The target is a PIN domain nuclease from Candidatus Paceibacterota.

Target sequence: MKSYLLDTHAFLWWATNDDRMNVKTRRLLIDGQNVIYLSLCSAWEISLKQEKLKDFVVGISIKKLFSESQFKILPIELNHIAGLNKLPKIHKDPFDRLLASQAMSEELVLITNDKKLAEYPIETIIC

Starting nanobody, numbered sequentially along the chain: QVQLQESGGGLVQAGGSLRLSCAASGNSFAINGMGWYRQAPGKEREFVAAIISRIGADYADSVKGRFTISRDNAKNTVYLQMNSLKPEDTAVYYCASKLSRYWGQGTQVTVSS

Computed backbone of the complex, before any changes:
Amino acid sequence: MKSYLLDTHAFLWWATNDDRMNVKTRRLLIDGQNVIYLSLCSAWEISLKQEKLKDFVVGISIKKLFSESQFKILPIELNHIAGLNKLPKIHKDPFDRLLASQAMSEELVLITNDKKLAEYPIETIIC
Amino acid sequence: QVQLQESGGGLVQAGGSLRLSCAASGNSFAINGMGWYRQAPGKEREFVAAIISRIGADYADSVKGRFTISRDNAKNTVYLQMNSLKPEDTAVYYCASKLSRYWGQGTQVTVSS
């Protein structure tokens, strides 16, 4: 039994039932034996994107989006931020880097559509 | 490739009701995340309501209790039931597919006093 961390796009694909998410990942997220985390890092990223990107997401509140998802909320802790220094410099996206650091620190499998995240010293599933 | 078509707008007296429809074609998943927006003359487009399949519905404070968003998967259609209409609700109403950035043409709603 493993614990998993959704990246921001994986969460949004799940929330909208987007058919771009593969069947294996959908089954993993439905399986009640799996522990699935959703990071406050993703809440921050979504909030910024709705502010900056005119057409990004319809205006459902972040509070409702997260409270109704039924995933476990992963807060951001100092060791996650400190852990950024241990990552190779593969991307410049601060949200992806923080999610990778959280996955490393908490020993979570990161669910992502970004193959560059698999280059970090973390276990990933491509969604 | 997704096309959205609004209908159901028109002229109505204050206190009346209208039901807007947004039919999606080209991609049956478009209605899984849909929203309604409105734009009055000289104002910016504002959020009215949204429905996301695994999350539920949400509303702007100005329409809570008066408007209800719903969907019919068999018809690939999202509805906005607008009750207790006020002159302030006068606007062009647009439906939009979340994340896919498809917009309808808009339908005019005019609420007379």

Every structure and outcome below was computed with a structural model, and none has been checked by measurement.

The first design changed A to G at position 57, in the binder's CDR2, and predicted affinity decreased. The alanine had only grazed the target's K64, and with glycine the model could not place the binder reliably. So faint a contact hardly explains the loss, though glycine may have made the loop too flexible.

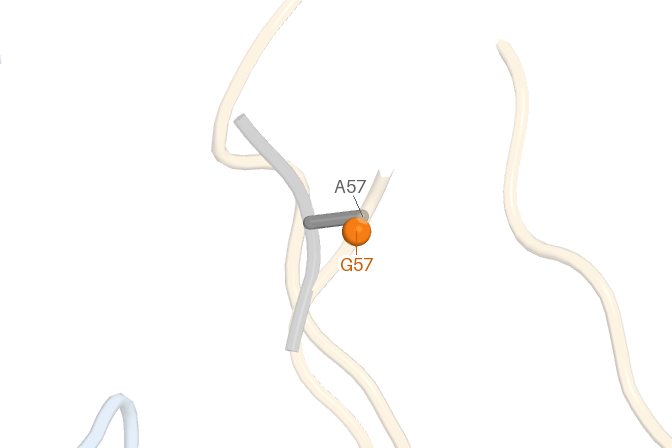
A to G at position 57, overlaid on the earlier pose, with the old side chain gray and the new orange; target residues, blue in these close-ups, are too distant to appear. These views use one predicted model apiece and draw its polar contacts as dashes; the text goes by what most predictions agree on, which may be fewer bonds.

Changing R to L at position 54, also in CDR2, gave a predicted loss. The arginine had rested against the target's W14 and A15 and hydrogen bonded to N17 and the backbone of W14, while its own backbone bonded to that of A15. Leucine's side chain cannot form hydrogen bonds, and the pose became uncertain. The arginine's polar contacts apparently outweighed any repulsion from the target's nearby R26.

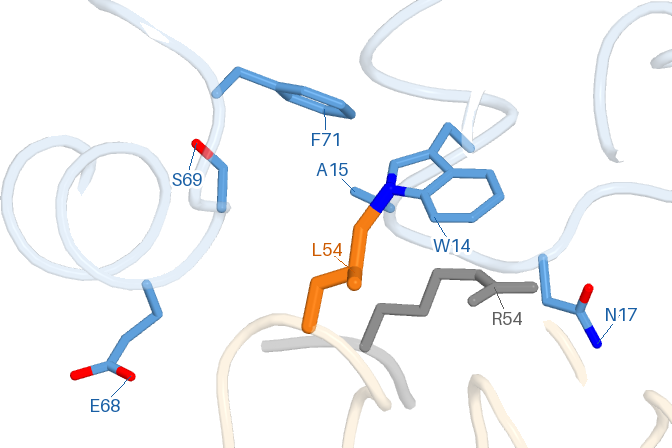
R to L at position 54, beside target residues W14, A15 and N17.

A design with R to W at position 54 ranked worse. Again no dependable pose emerged. Tryptophan has ample surface and can donate a hydrogen bond, but its rigid rings probably could not imitate arginine's long, flexible reach and multiple donors.

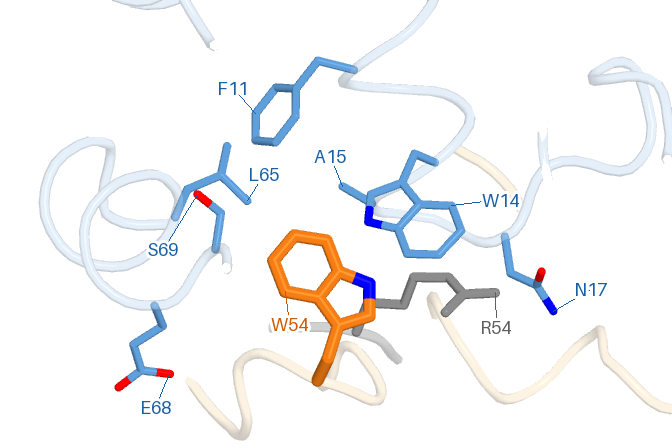
R to W at position 54, with the target's F11, W14, A15 and N17.

With K to M at position 98, in CDR3, predicted affinity was higher. The lysine had lain against the target's V57 and V58. Methionine touched L12, T16 and V58 and formed a backbone hydrogen bond with V57. Elsewhere, the binder's W103 gained contact with V57, and its F29 lost contact with the target's D19. An uncharged side chain likely suited this mostly hydrophobic patch better than a charged one. This design became the running best.

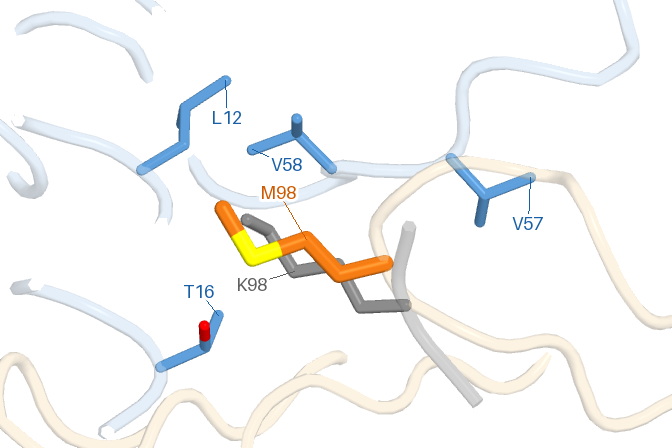
K to M at position 98, among target residues L12, T16, V57 and V58.

Next came R to N at position 101 of CDR3, for a predicted gain. The arginine had made only faint contact with the target's D55, despite their opposite charges. Asparagine lightly touched the target's L53, K54 and D55, and the binder's framework residue Y37 came to rest against L53. A shorter, neutral residue may have let this target loop settle closer, although such light contacts leave the cause uncertain. The mutation was carried forward.

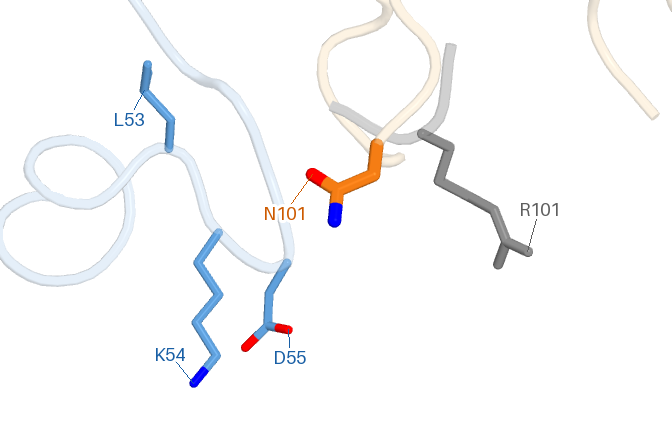
R to N at position 101, near the target's L53, K54 and D55.

One design combined G to A at position 33, I to T at position 55 and L to A at position 99, and predicted affinity fell sharply. In CDR1, G33 had just brushed the target's T16. In CDR2, I55 had nestled among the target's A15, I60, K64, L65 and E68, and in CDR3, L99 had covered its L12 and T16. The model found no convincing pose for the variant. Lost hydrophobic surface at 55 and 99 or crowding at 33 could have contributed, but no single mutation can be blamed.

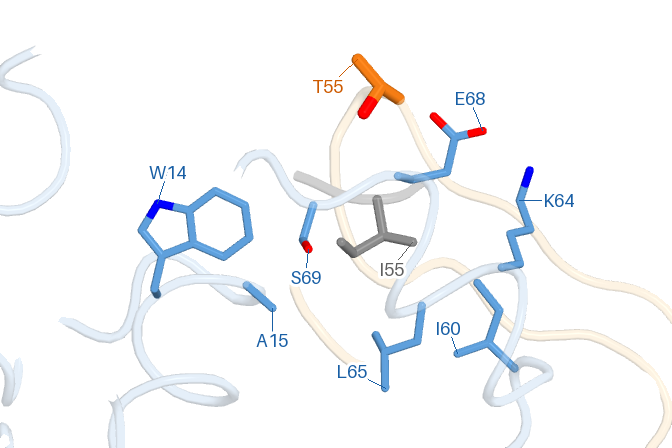
I to T at position 55, overlaid on the earlier pose, with target residues A15, I60, K64, L65 and E68.

The mutation D to E at position 58, in CDR2, lowered predicted affinity. Aspartate had touched the target's I60 and K64 and hydrogen bonded to both the backbone and the side chain of S61. Glutamate kept the backbone bond and the contact with I60, but lost the side-chain bond and K64. Other contacts shifted too: the binder's N32 and Y37 gained hydrogen bonds, while its M98 lost its hold on the target's V57. Since the charge was unchanged, the extra length was the likely problem.

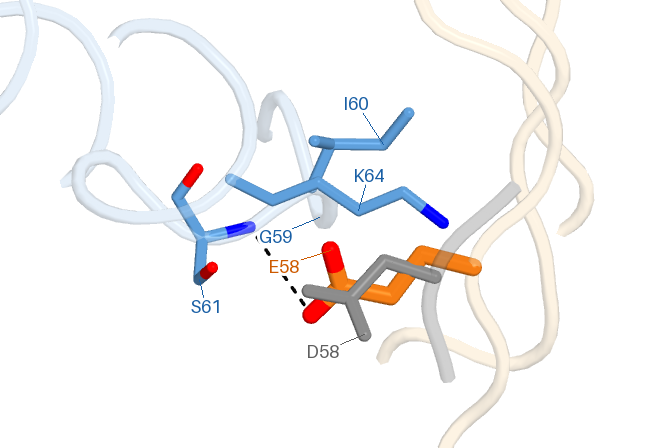
D to E at position 58, alongside the target's G59, I60, S61 and K64.

Predicted affinity decreased with I to V at position 55. Valine still met the target's I60, K64, L65 and E68, but no longer reached A15. Being one carbon smaller, it probably filled the space between these helical residues less completely.

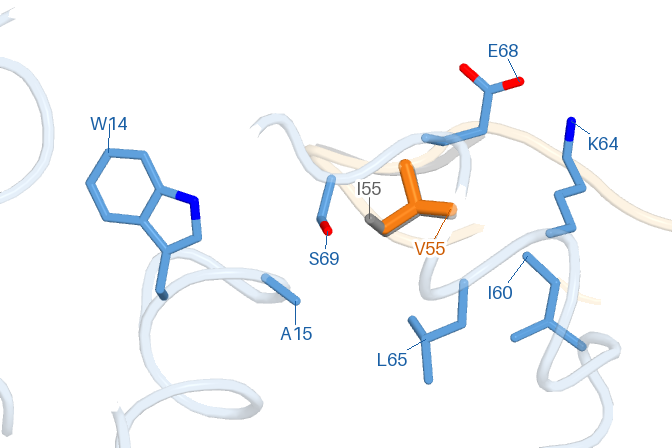
I to V at position 55, facing target residues A15, I60, K64, L65 and E68.

Changing N to P at position 32, in CDR1, brought a large predicted loss. Asparagine had sat against the target's T16 and hydrogen bonded to its backbone. Proline touched T16 and D18 but had no donor for that bond, and its ring may also have distorted the loop. The binder's S53 picked up a bond to the T16 backbone and its L99 reached the target's F56, but its D58 lost the bond to the S61 side chain and its W103 left the target's L53.

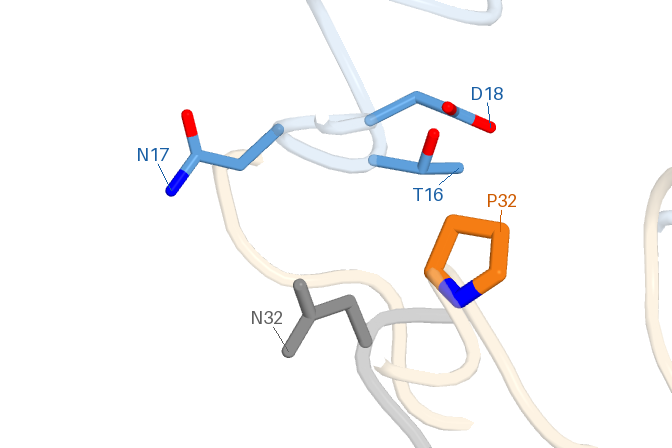
N to P at position 32, next to the target's T16, N17 and D18.

With N to H at position 32, the design ranked worse. Histidine stayed against the target's T16 but, like proline, made no hydrogen bond to its backbone. Both results suggest that this position needed a donor of just the right reach and orientation.

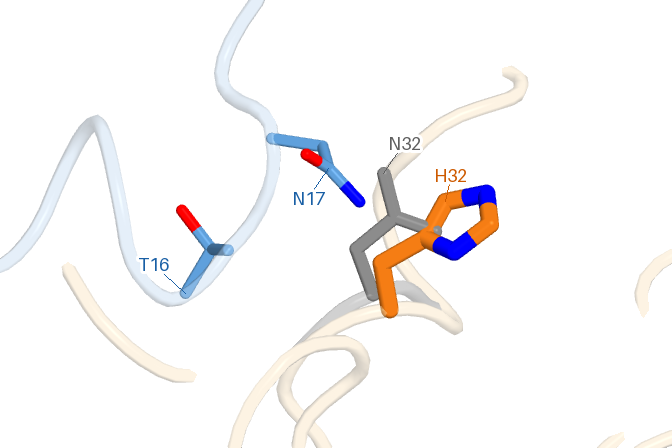
N to H at position 32, with target residues T16 and N17.

The mutation A to S at position 57 left predicted affinity about the same. Alanine had skimmed the target's I60 and K64, serine skimmed only K64, and the binder's A50 lost contact with I60. Together with the glycine result, this hints that having a small side chain here mattered more than its polarity. The running best kept alanine.

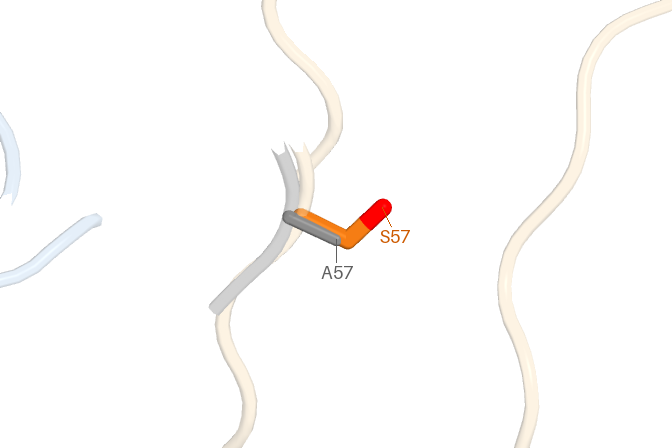
A to S at position 57, with no target residue near enough to be drawn.

For F to N at position 29, in CDR1, predicted affinity increased. The phenylalanine had been leaning on the target's D18, an acidic residue with little to offer an aromatic ring. Asparagine lay against the neighbouring D19 and hydrogen bonded to it. A small polar residue seemed a better match for this charged loop, and it joined the running best.

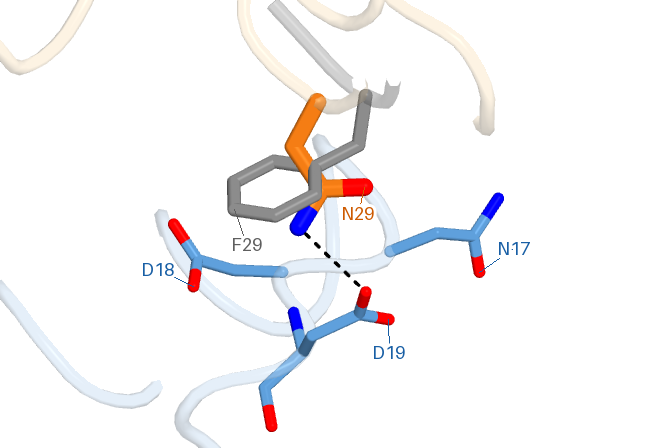
F to N at position 29, by the target's N17, D18 and D19.

A design with N to S at position 29 ranked about level with the running best. Serine lost the hydrogen bond to the target's D19 and only brushed N17 and D19. The earlier predicted gain may therefore have owed more to replacing phenylalanine with something small and polar than to that particular bond. Asparagine stayed.

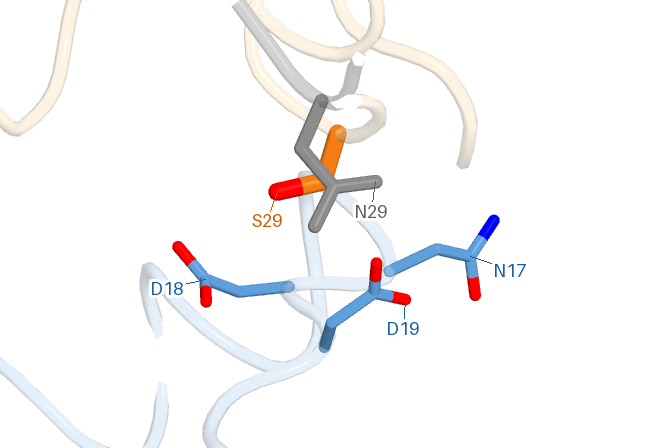
N to S at position 29, shown with target residues N17, D18 and D19.

Another design combined I to V at position 52, M to I at position 98 and S to G at position 100, and its predicted affinity was higher. In CDR2, valine kept isoleucine's contacts with the target's A15 and I60. At 98, isoleucine traded contact with the target's L12 for contact with V57, keeping T16, V58 and the backbone bond to V57. In CDR3, glycine came into light contact with the target's D55, where serine had had no stable partner. The binder's Y37 also gained a hydrogen bond to the target's Q50. The mutations were not tested separately, so the credit cannot be divided, and all were carried forward.

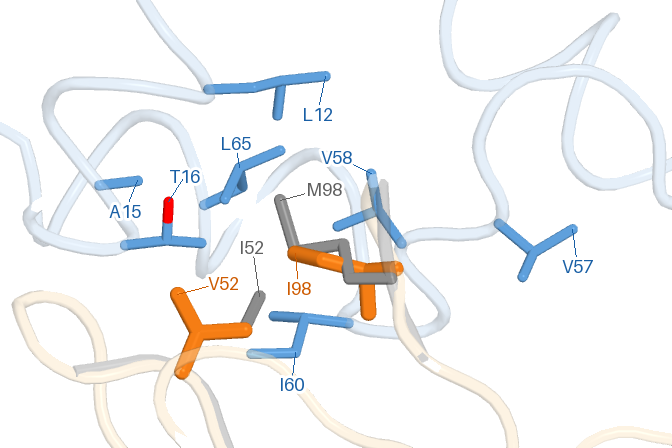
M to I at position 98 and I to V at position 52, with the target's L12, A15, T16, V57, V58 and I60.

The design with S to V at position 53, in CDR2, ranked better. Both residues sat against the target's T16, while the binder's N29 lost its close fit with the target's D19 and its I55 lost contact with A15. These contacts do not explain the predicted gain, though valine may have offered threonine's methyl group a more hydrophobic neighbour or stiffened the loop. The running best took on the valine.

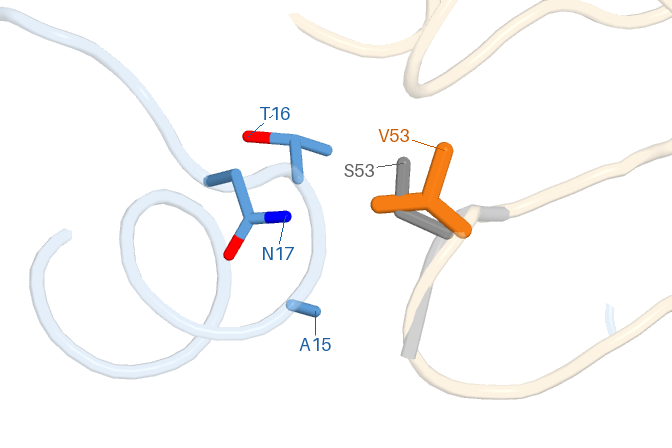
S to V at position 53, beside target residues A15, T16 and N17.

A predicted loss followed A to P at position 50, at the start of CDR2. Proline touched the target's G59 and I60 just as alanine had, but the surroundings changed. The binder's Y37 left the target's Q50 and L53 and bonded to the backbone of V57 instead. The binder's I55 gained contact with I60, and its D58 lost the bond to the S61 side chain. Proline lacks a backbone NH and fits poorly in a beta strand, so it may have displaced its neighbours.

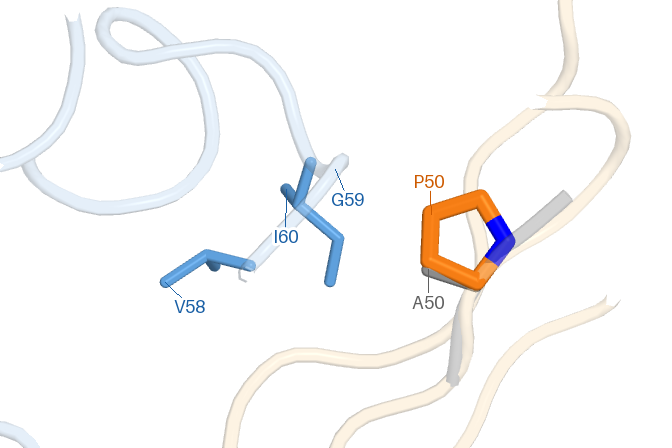
A to P at position 50, opposite the target's V58, G59 and I60.

With D to Y at position 58, predicted affinity was far lower. Tyrosine still lay against the target's I60 and K64 but lost all hydrogen bonding to S61. The binder's L99 gained contact with T16, while its Y37 lost the target's Q50 and L53 and its R45 also lost L53. As with glutamate, a larger side chain apparently could not reproduce aspartate's close fit to S61.

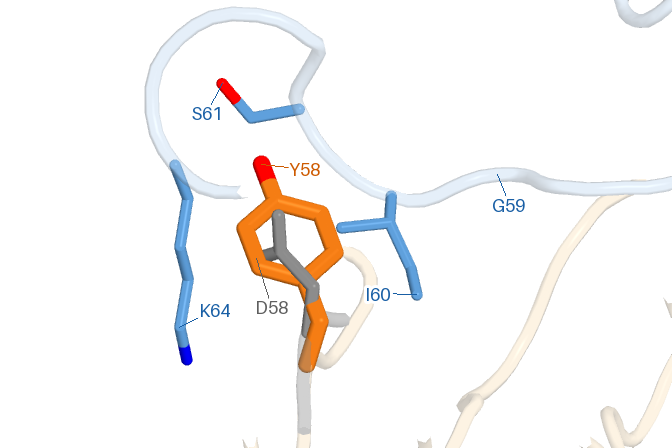
D to Y at position 58, with target residues G59, I60, S61 and K64.

The best design overall was the one that added V53, and it also carried N29, V52, I98, G100 and N101. It ranked far better than the starting nanobody, and the model was confident in its interface.

Final sequence: QVQLQESGGGLVQAGGSLRLSCAASGNSNAINGMGWYRQAPGKEREFVAAIVVRIGADYADSVKGRFTISRDNAKNTVYLQMNSLKPEDTAVYYCASILGNYWGQGTQVTVSS

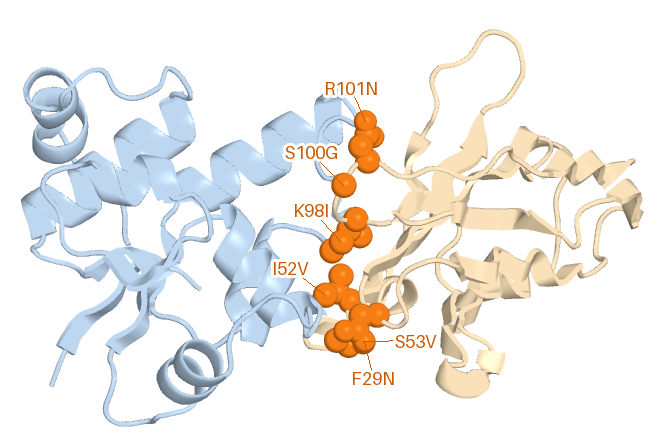
The final complex, with the target pale blue, the binder pale orange and the side chains that differ from the start as orange spheres.

Taken together, the predictions favor a binder with well-fitted polar side chains at three positions: N32 for the backbone of the target's T16, R54 for its W14 and N17, and D58 for its S61. Every replacement tried at these positions lowered predicted affinity.

Around them, the predictions favor aliphatic residues: isoleucine at 55 against the target's K64, L65 and E68, methionine or isoleucine at 98 against its T16 and V58, and valine at 53 against T16. In the final model, the binder's A50 and V52 covered the target's I60, and its L99 covered L12. Its G100 and N101 made backbone hydrogen bonds to the target's D55, while framework residues Y37, R45 and W103 gathered around the target's L53. Position 29, facing the target's acidic D18 and D19, did best with a small polar residue, and position 57 accepted alanine or serine.

The predictions argue against proline at 32 or 50, glycine at 57, a smaller side chain at 55 or a larger one at 58, phenylalanine at 29, and the long, positively charged residues that originally occupied 98 and 101.